Fitting a nanobody to a charged, ring-lined site on an EthD domain-containing protein

The target is a bacterial EthD domain-containing protein, and the binder is a nanobody, a single antibody domain. The chemical problem is that the site is mixed. Acidic Asp13, Asp17, Glu19 and Asp90 lie among basic Lys11, Arg89 and Lys93; Tyr15 and Tyr20 offer aromatic rings; Ile92, Val99 and Pro100 form a greasy patch. A binder has to match charge, polarity and shape at once. All structures and outcomes here are computed, and the binding verdicts are predictions of interface quality that no experiment supports. Each mutant is compared with the working design, which changes only when a mutant is predicted to bind better. Residues are numbered sequentially along each chain, and CDR1, CDR2 and CDR3 are the nanobody's three binding loops.

Target sequence: MFTIRATYIPKDDMYFDKEYYVTHHLPLAKKLLSGHVNYIKLYAEFGTRVMMSENEFRSPGVFVLLVNSKTDVDDFNAFRTSDDVKPLRDDIKNYTNCVPEWTVAEVVM

Starting binder, the first working design: QVQLQESGGGLVQAGGSLRLSCAASGTTISTYALGWYRQAPGKERELVAGINTIGRTYYADSVKSRFTISRDNAKNTVYLQMNSLKPEDTAVYYCAAFDSSGDFRRYWGQGTQVTVSS

Predicted starting complex, target first:
Amino acid sequence: MFTIRATYIPKDDMYFDKEYYVTHHLPLAKKLLSGHVNYIKLYAEFGTRVMMSENEFRSPGVFVLLVNSKTDVDDFNAFRTSDDVKPLRDDIKNYTNCVPEWTVAEVVM
Amino acid sequence: QVQLQESGGGLVQAGGSLRLSCAASGTTISTYALGWYRQAPGKERELVAGINTIGRTYYADSVKSRFTISRDNAKNTVYLQMNSLKPEDTAVYYCAAFDSSGDFRRYWGQGTQVTVSS
């Protein structure tokens, strides 16, 4: 299994509209992914901070996709580099001025 | 190419009002998130107000209830109504347009000076 993450990088002038993200962006993501990527779980995390280091702020928002295999990661990368991602990318400006960093990790359970 | 031009800055007494305008050319603003920033001498540029493509607004705590951002897509213009002005509002005010397609580019105006006298 693998997690695919978009972590929004904080900056001094940042804003992140959580209400817009939950009510508009996440439903749009679920709709557009459902024809391109098989995923186990799709969720978001808000207000990520360090637990042990005076709660240092790390990110206003994180998108997480749990997928079954490397093939599902490749399918997501194909979607993300295609024209079909454009409605999701264009919508980012409606909830944040932060740029996402994309990562992938192997999951062992 | 997106070009932004601010106007409406100037000198005003404390407690007064100003309306800033930002006219866009080279594109239509309807697909952009829009904002006003300010930079006082010796300070970092800060986001003052923002408005997204569906009309949701953001305000910094320091200007909340005193300032109002609005957009007029038909006139290709964004506004900042500034009421109950304070000396601390003295800064250069910048209009910004943001599109998250492609490289997450932000376009800036040249700035307009607002000076609030006590």

Problem 1. Take the mutation lysine in place of Tyr58, in the binder's CDR2. Is this mutant going to bind the target worse?

Solution. Yes, much worse, by prediction. In the working design Tyr58 packs against target Tyr15. The model finds no reliable placement for the mutant, so its new contacts are unknown. Probably a charged, flexible chain is a poor substitute for a ring beside Tyr15. The working design stands.

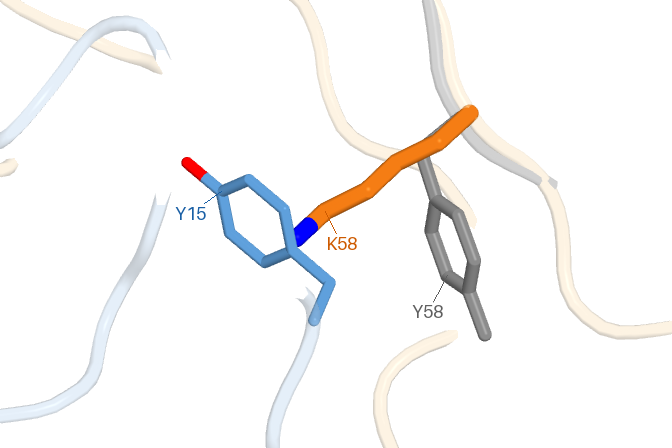
Lysine in place of binder Tyr58, laid onto the earlier pose near target Tyr15, with the old side chain gray, the new one orange and the target blue. In every panel, a dashed line is a polar contact in that particular model; the text goes by what most predictions agree on, which may be fewer bonds.

Problem 2. What would you expect if valine in place of Thr31 (CDR1) and threonine in place of Asn52 (CDR2) were applied together and tested against the target?

Solution. Expect far weaker binding, according to the prediction. Asn52 uses its side chain to hydrogen-bond the backbone of target Asn94 and also packs there, while Thr31 bonds Lys93 through its own backbone. The mutant's pose is too uncertain to read. Threonine is shorter than asparagine and lacks its amide, which may cost the Asn94 contact, but the pair cannot be separated. The working design is unchanged.

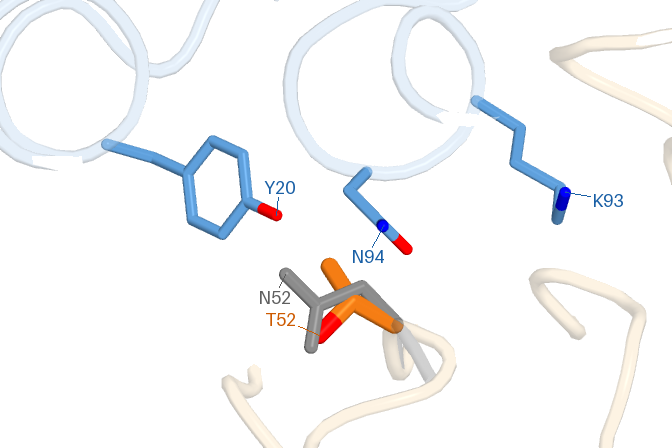
Threonine in place of binder Asn52, laid onto the earlier pose, with target Tyr20, Lys93 and Asn94.

Problem 3. Threonine in place of Ser100 and lysine in place of Arg106, both in CDR3: keep or toss, binding-wise?

Solution. Toss; predicted binding worsens greatly. The Ser100 side chain hydrogen-bonds the backbone of target Arg89, Asp90 and Lys93. Arg106 forms a salt bridge with Asp13 but sits near the like charge of Lys11. No dependable pose emerges for the mutant. The extra methyl of threonine may crowd a snug spot, though either mutation could be responsible. The working design carries on as before.

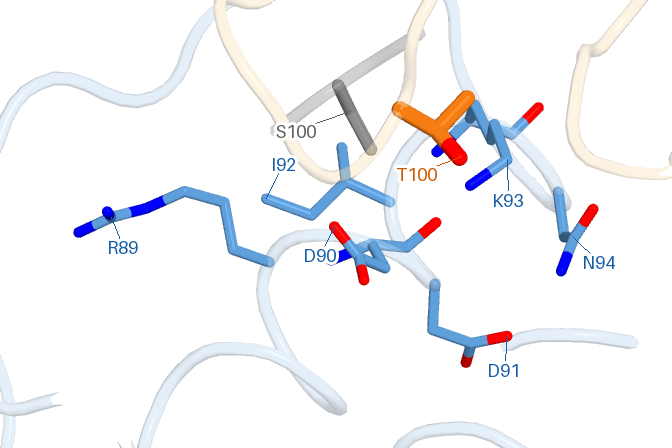
Threonine in place of binder Ser100, laid onto the earlier pose, with target Arg89, Asp90, Asp91, Ile92, Lys93 and Asn94.

Problem 4. Assume valine were introduced in place of both Thr53 (CDR2) and Ser100 (CDR3). Is binding to the target predicted to drop?

Solution. Yes, it is predicted to drop a long way. Thr53 hydrogen-bonds target Asn94 and packs on Lys93 and Asn94; Ser100 bonds the backbone of Arg89, Asp90 and Lys93. The mutant cannot be placed with confidence. Valine has no hydroxyl, so both side chains presumably lose their hydrogen bonds, and the result cannot say which loss matters more. The working design is kept.

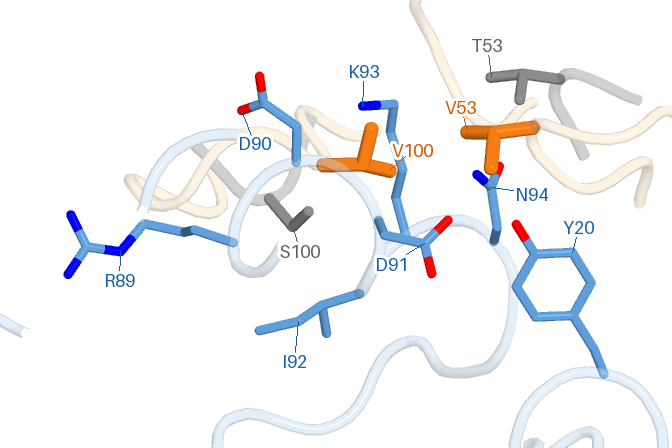
Valine in place of binder Thr53 and Ser100, laid onto the earlier pose, with target Tyr20, Arg89, Asp90, Asp91, Ile92, Lys93 and Asn94.

Problem 5. After asparagine in place of Arg56, in CDR2, does the binder bind the target more or less avidly?

Solution. Much less avidly, the prediction says. Arg56 makes salt bridges with target Asp17 and Glu19 and packs on Tyr20. What asparagine does instead is unclear, since the modelled pose is not trustworthy. The likely reason is charge: asparagine is neutral and cannot pair with two acids. Arg56 stays in the working design.

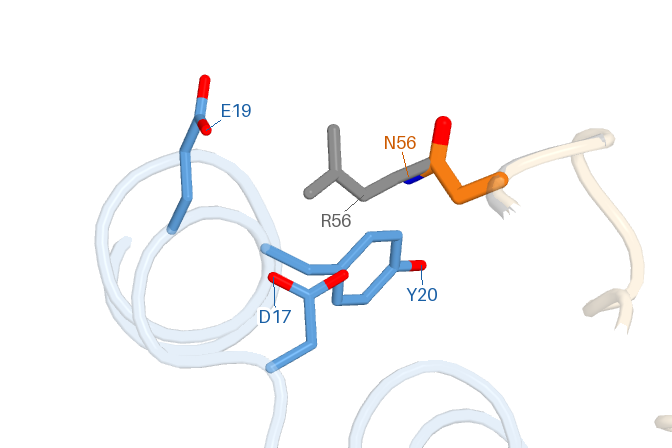
Asparagine in place of binder Arg56, laid onto the earlier pose, with target Asp17, Glu19 and Tyr20.

Problem 6. Two CDR3 mutations come together: glutamate in place of Asp99 and tyrosine in place of Ser101. Is this mutant going to bind the target worse?

Solution. Yes, far worse, as predicted. Asp99 forms a salt bridge with target Lys93 but lies near the like charge of Asp90; Ser101 only grazes Arg89 and Asp90. The mutant yields no usable pose. Glutamate keeps the charge, so added bulk, at either position, is the more likely trouble. The working design does not move.

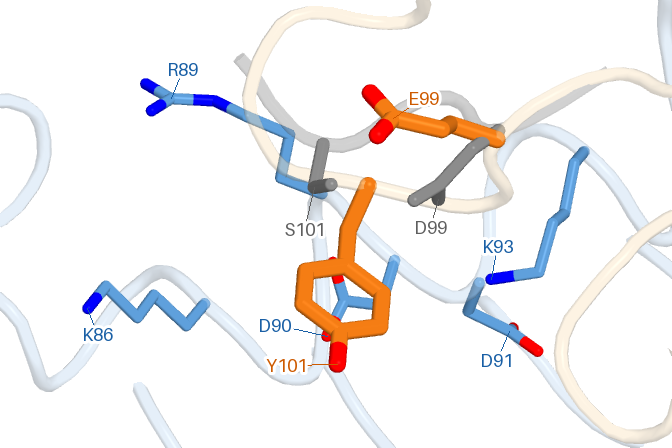
Glutamate in place of binder Asp99 and tyrosine in place of Ser101, laid onto the earlier pose, with target Lys86, Arg89, Asp90, Asp91 and Lys93.

Problem 7. What would you expect if isoleucine in place of Phe104, in CDR3, were applied and tested against the target?

Solution. Expect roughly unchanged binding, by prediction. Phe104 packs on target Ile92, Val99 and Pro100, whereas Ile104 keeps only Val99. Elsewhere Arg56 gains packing on Glu19, while Asp99 loses its salt bridge with Lys93 and Ser100 its packing on Ile92. Isoleucine is smaller but still greasy, which may be why little changes overall. With no gain, Phe104 remains in the working design.

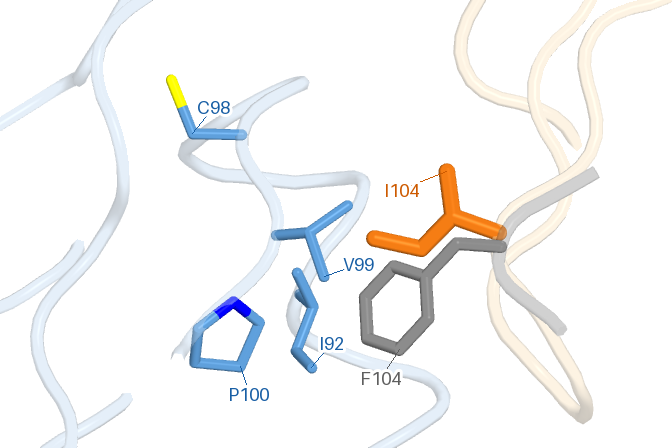
Isoleucine in place of binder Phe104, with target Ile92, Cys98, Val99 and Pro100.

Problem 8. Glutamine in place of Arg106, in CDR3: keep or toss, binding-wise?

Solution. Keep; binding is predicted to improve. Arg106 has a salt bridge with target Asp13 and an unfavorable like charge near Lys11. Gln106 gives up both and makes only light contact with Lys11 and Asn97; Tyr58 also loses its packing on Tyr15. The gain plausibly comes from relieving the repulsion, since few new contacts appear. The working design now carries Gln106.

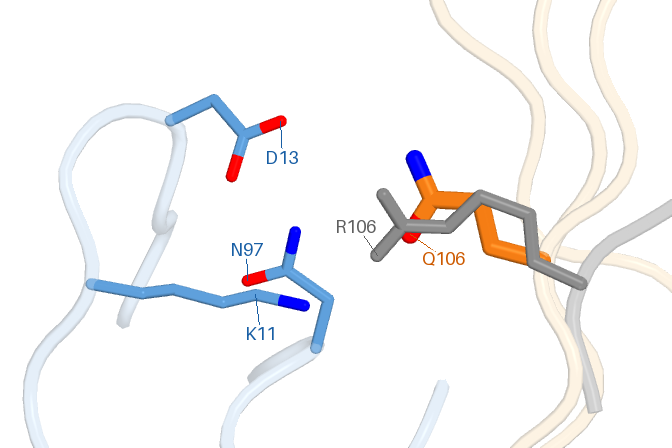
Glutamine in place of binder Arg106, with target Lys11, Asp13 and Asn97.

Problem 9. Assume tryptophan were introduced in place of Gly102, in CDR3. Is binding to the target predicted to drop?

Solution. Yes, it is predicted to drop. Gly102 has only a slight contact with target Arg89, and Trp102 makes no lasting contact at all. Thr53 meanwhile loses its packing on Lys93. The large ring seems to bring bulk without finding a partner. The working design keeps Gly102.

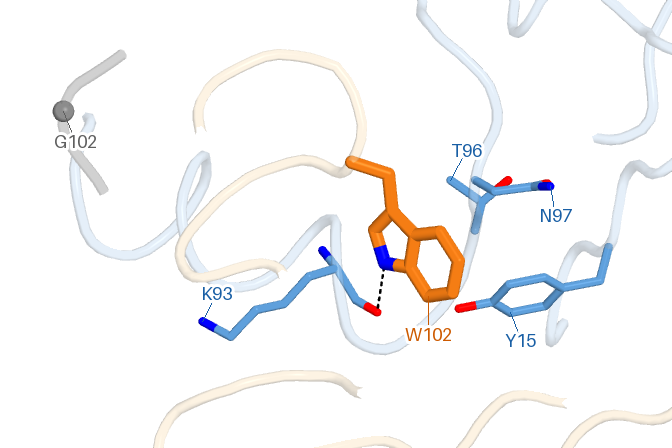
Tryptophan in place of binder Gly102, with the old binder laid onto the new pose and target Tyr15, Lys93, Thr96 and Asn97.

Problem 10. After threonine in place of Asn52 (CDR2) and leucine in place of Phe104 (CDR3), does the binder bind the target more or less avidly?

Solution. Far less avidly, it is predicted. Asn52 holds the backbone of target Asn94, and Phe104 packs on Ile92, Val99 and Pro100. The mutant has no pose worth interpreting. Losing the asparagine amide may again hurt, but leucine changes at the same time, so neither can be blamed alone. The working design is retained.

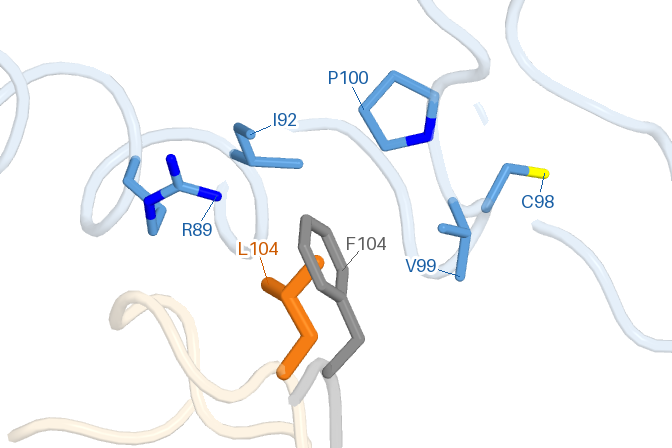
Leucine in place of binder Phe104, laid onto the earlier pose, with target Arg89, Ile92, Cys98, Val99 and Pro100.

Problem 11. Consider leucine in place of Arg56 (CDR2) with glutamate in place of Ser101 (CDR3). Is this mutant going to bind the target worse?

Solution. Yes, and by a wide margin in the prediction. Arg56 pairs with target Asp17 and Glu19 and packs on Glu19 and Tyr20; Ser101 lightly touches Arg89 and Asp90. The mutant's placement is unreliable. Leucine cannot answer the two acids, a probable cause, although glutamate's new charge may contribute. The working design persists.

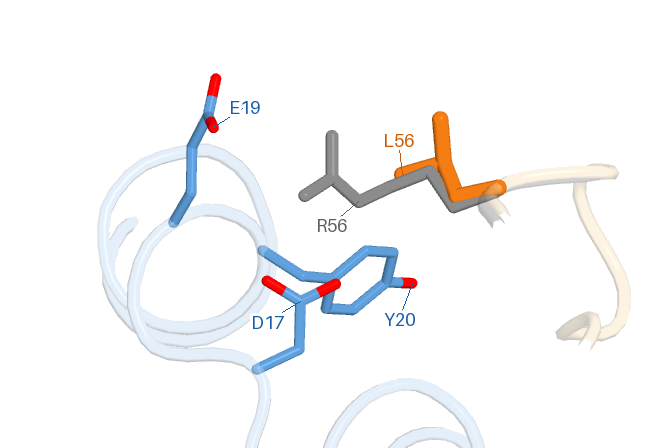
Leucine in place of binder Arg56, laid onto the earlier pose, with target Asp17, Glu19 and Tyr20.

Problem 12. What would you expect if glutamate in place of Asp103 and isoleucine in place of Phe104, neighbors in CDR3, were tested against the target?

Solution. Expect weaker binding, by prediction. Residue 103 has no lasting target contact before or after. Ile104 packs only on target Val99, where Phe104 also reaches Ile92 and Pro100. Tyr37 gains a hydrogen bond to Asn97 and Tyr58 packs on Tyr15, but Ile54 loses His24. The reduced greasy contact may outweigh those gains. The working design keeps both original residues.

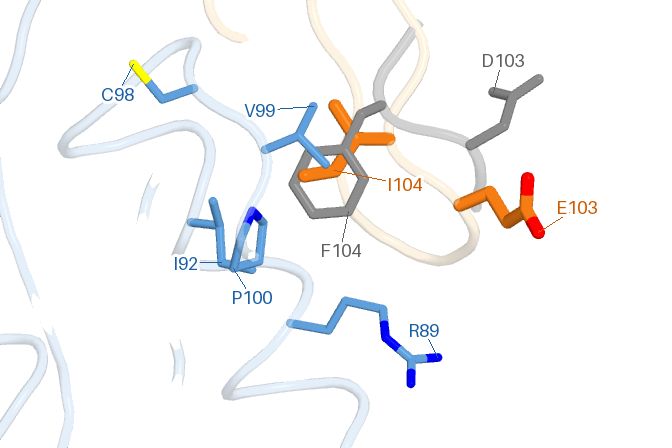
Glutamate in place of binder Asp103 and isoleucine in place of Phe104, with target Arg89, Ile92, Cys98, Val99 and Pro100.

Problem 13. Isoleucine in place of Phe104, now alone in the working design with Gln106: keep or toss, binding-wise?

Solution. Toss; binding is predicted to worsen. Phe104 packs on target Ile92, Val99 and Pro100, and Ile104 keeps only Val99. The smaller side chain probably covers less of the greasy patch. The same mutation was about neutral when residue 106 was arginine, so its effect depends on its surroundings. Phe104 stays.

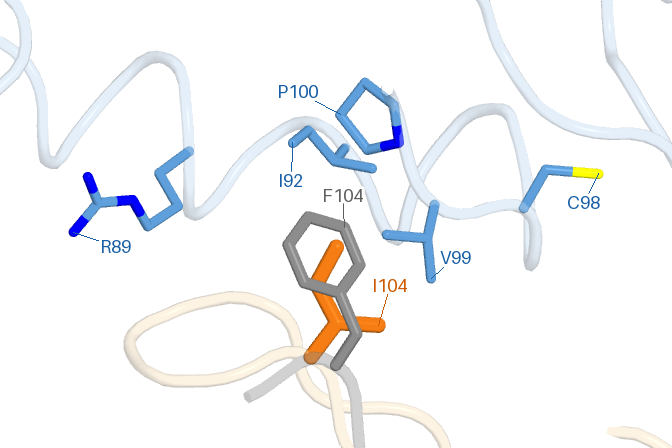
Isoleucine in place of binder Phe104, with target Arg89, Ile92, Cys98, Val99 and Pro100.

Problem 14. Assume methionine in place of Tyr58 (CDR2) and isoleucine in place of Phe104 (CDR3) were introduced together. Is binding to the target predicted to drop?

Solution. No, it is predicted to rise. Tyr58 has no steady contact in this working design, while Met58 packs on target Tyr15 and Asp17. Ile104 now packs on Ile92, Asn97 and Val99. Tyr37 gains a hydrogen bond to the backbone of Asp13, and Phe98 shifts from Lys93 to Tyr15; Leu47 loses Tyr15 and Thr53 loses Lys93. Methionine's flexible, greasy chain may suit Tyr15, but the gain belongs to the pair, as methionine was not tried alone. Both mutations enter the working design.

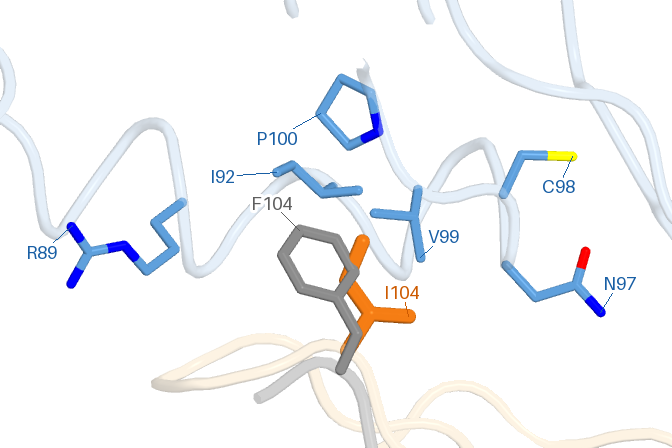
Isoleucine in place of binder Phe104, with target Arg89, Ile92, Asn97, Cys98, Val99 and Pro100.

Problem 15. After leucine in place of Asp99, in CDR3, does the binder bind the target more or less avidly?

Solution. Much less avidly, by prediction. Both Asp99 and Leu99 have only a faint contact with target Lys93, and Ile104 loses its packing on Ile92. Those changes hardly account for so large a fall; losing a negative charge near Lys93 may be part of it. The working design keeps Asp99.

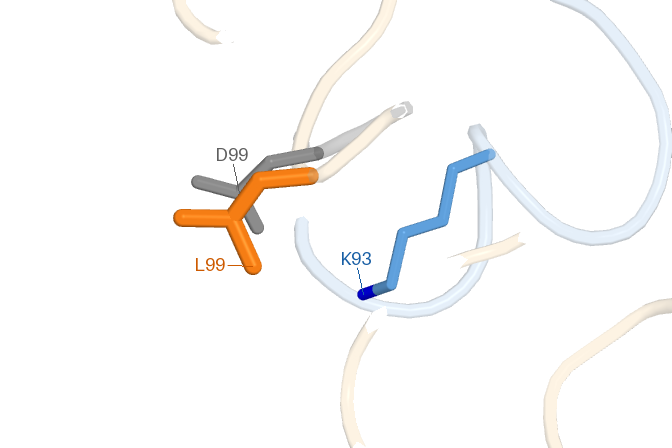
Leucine in place of binder Asp99, with target Lys93.

Problem 16. The next mutation is tyrosine in place of Phe98, in CDR3. Is this mutant going to bind the target worse?

Solution. Yes, worse, the prediction says. Phe98 packs on target Tyr15 and Asn97; Tyr98 packs on Lys93 and Asn97 instead. Tyr37 gains a hydrogen bond to Asn97 and Leu47 packs on Tyr15, but Ser100 loses Ile92 and Ile104 loses Asn97. The added polar hydroxyl may be unwelcome beside Tyr15. The working design holds on to Phe98.

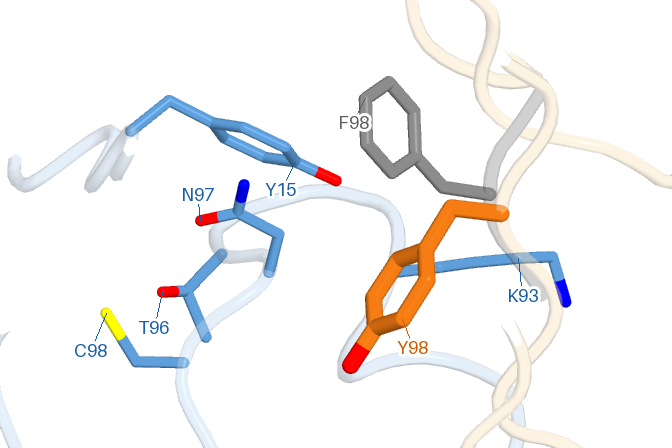
Tyrosine in place of binder Phe98, with target Tyr15, Lys93, Thr96, Asn97 and Cys98.

Problem 17. What would you expect if asparagine in place of Arg56 (CDR2) were applied to the present working design and tested against the target?

Solution. Expect far weaker binding, as predicted. Arg56 has salt bridges with target Asp17 and Glu19 and packs on Glu19 and Tyr20. Asn56 retains only the packing on Tyr20, and the binder's Arg45 also loses its salt bridge with Asp13. The missing positive charge is the natural explanation. Arg56 remains.

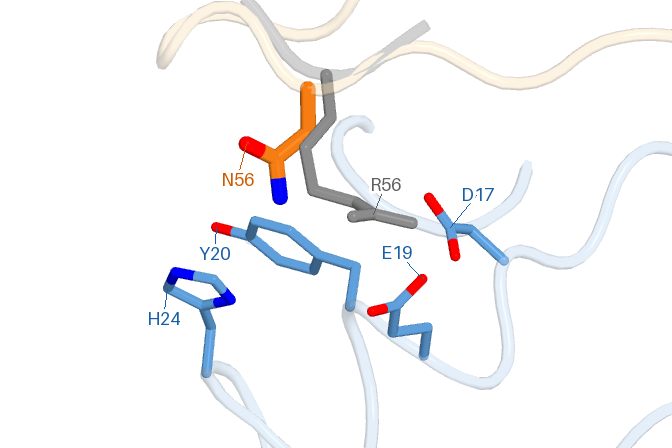
Asparagine in place of binder Arg56, with target Asp17, Glu19, Tyr20 and His24.

Problem 18. Tyrosine in place of Ser101 and lysine in place of Gln106, both in CDR3: keep or toss, binding-wise?

Solution. Toss; predicted binding falls sharply. Gln106 hydrogen-bonds target Asn97, and Ser101 barely reaches Arg89 and Asp90. No firm pose is available for the mutant. Lysine restores a positive charge in the neighborhood of Lys11, which may repel, but the bulky tyrosine could be equally at fault. The working design is untouched.

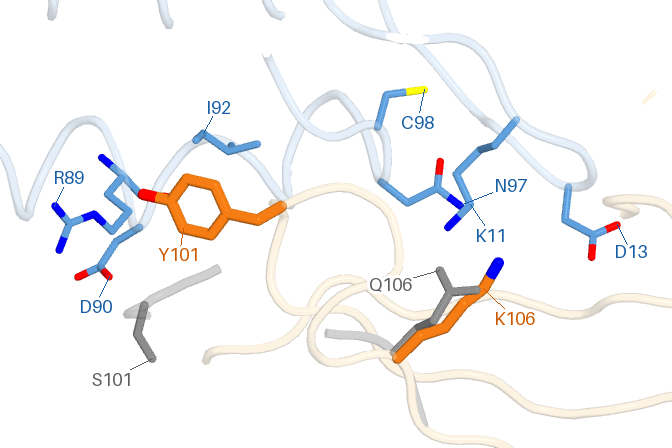
Tyrosine in place of binder Ser101 and lysine in place of Gln106, laid onto the earlier pose, with target Lys11, Asp13, Arg89, Asp90, Ile92, Asn97 and Cys98.

Problem 19. Assume tyrosine were introduced in place of Ser100, in CDR3. Is binding to the target predicted to drop?

Solution. Yes, a large drop is predicted. Ser100 hydrogen-bonds the backbone of target Arg89, Asp90 and Lys93. Tyr100 loses all three, gains one to the backbone of Cys98, and still packs on Ile92 and Lys93; Ile104 loses Ile92 and Asn97. The bigger side chain probably cannot fit where serine does. The working design keeps Ser100.

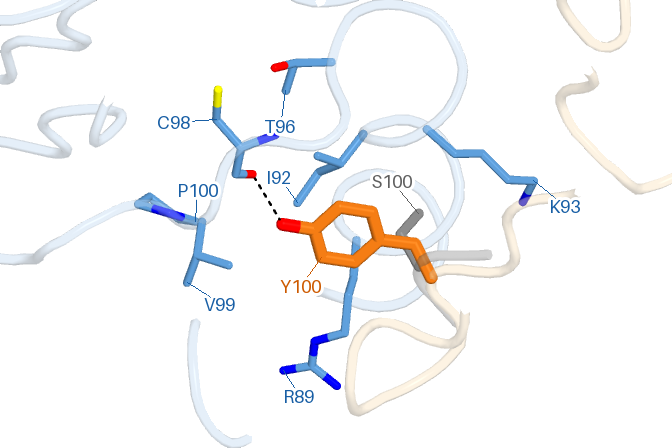
Tyrosine in place of binder Ser100, with target Arg89, Ile92, Lys93, Thr96, Cys98, Val99 and Pro100.

The best design overall is therefore the mutant from Problem 14, with Met58, Ile104 and Gln106. It is predicted to bind far better than the starting binder, through a confidently modelled interface.

Final binder: QVQLQESGGGLVQAGGSLRLSCAASGTTISTYALGWYRQAPGKERELVAGINTIGRTMYADSVKSRFTISRDNAKNTVYLQMNSLKPEDTAVYYCAAFDSSGDIRQYWGQGTQVTVSS

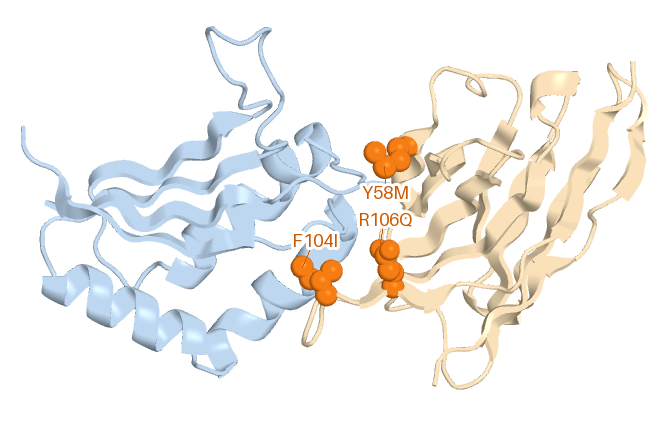
The whole final complex, with the target pale blue, the binder pale orange, and the side chains that differ from the start as orange spheres.

What does this target want from a binder? The predictions favor a positive charge at position 56, facing Asp17 and Glu19: asparagine fails there twice on its own, and leucine fails in company. They favor a small hydroxyl side chain at 100, where serine reaches the backbone of Arg89, Asp90 and Lys93. Tyrosine alone is much worse there, and threonine and valine fail only alongside other mutations. Asn52 and Thr53, which both hold Asn94, look worth keeping, though neither was tested alone.

Position 106 favors a neutral polar side chain over arginine near Lys11; lysine fails there too, but only in pairs. Position 98 favors phenylalanine over tyrosine. Position 99 favors aspartate over leucine, for reasons the contacts leave largely open. Position 58 suits a greasy side chain rather than lysine, and position 104 a greasy one whose best choice depends on its neighbors: isoleucine is neutral, worse or part of a gain according to context. Avoid a large ring at 102, and be wary of bulk or charge at 101, where every trial also carried a second mutation. All of this remains prediction until someone measures binding.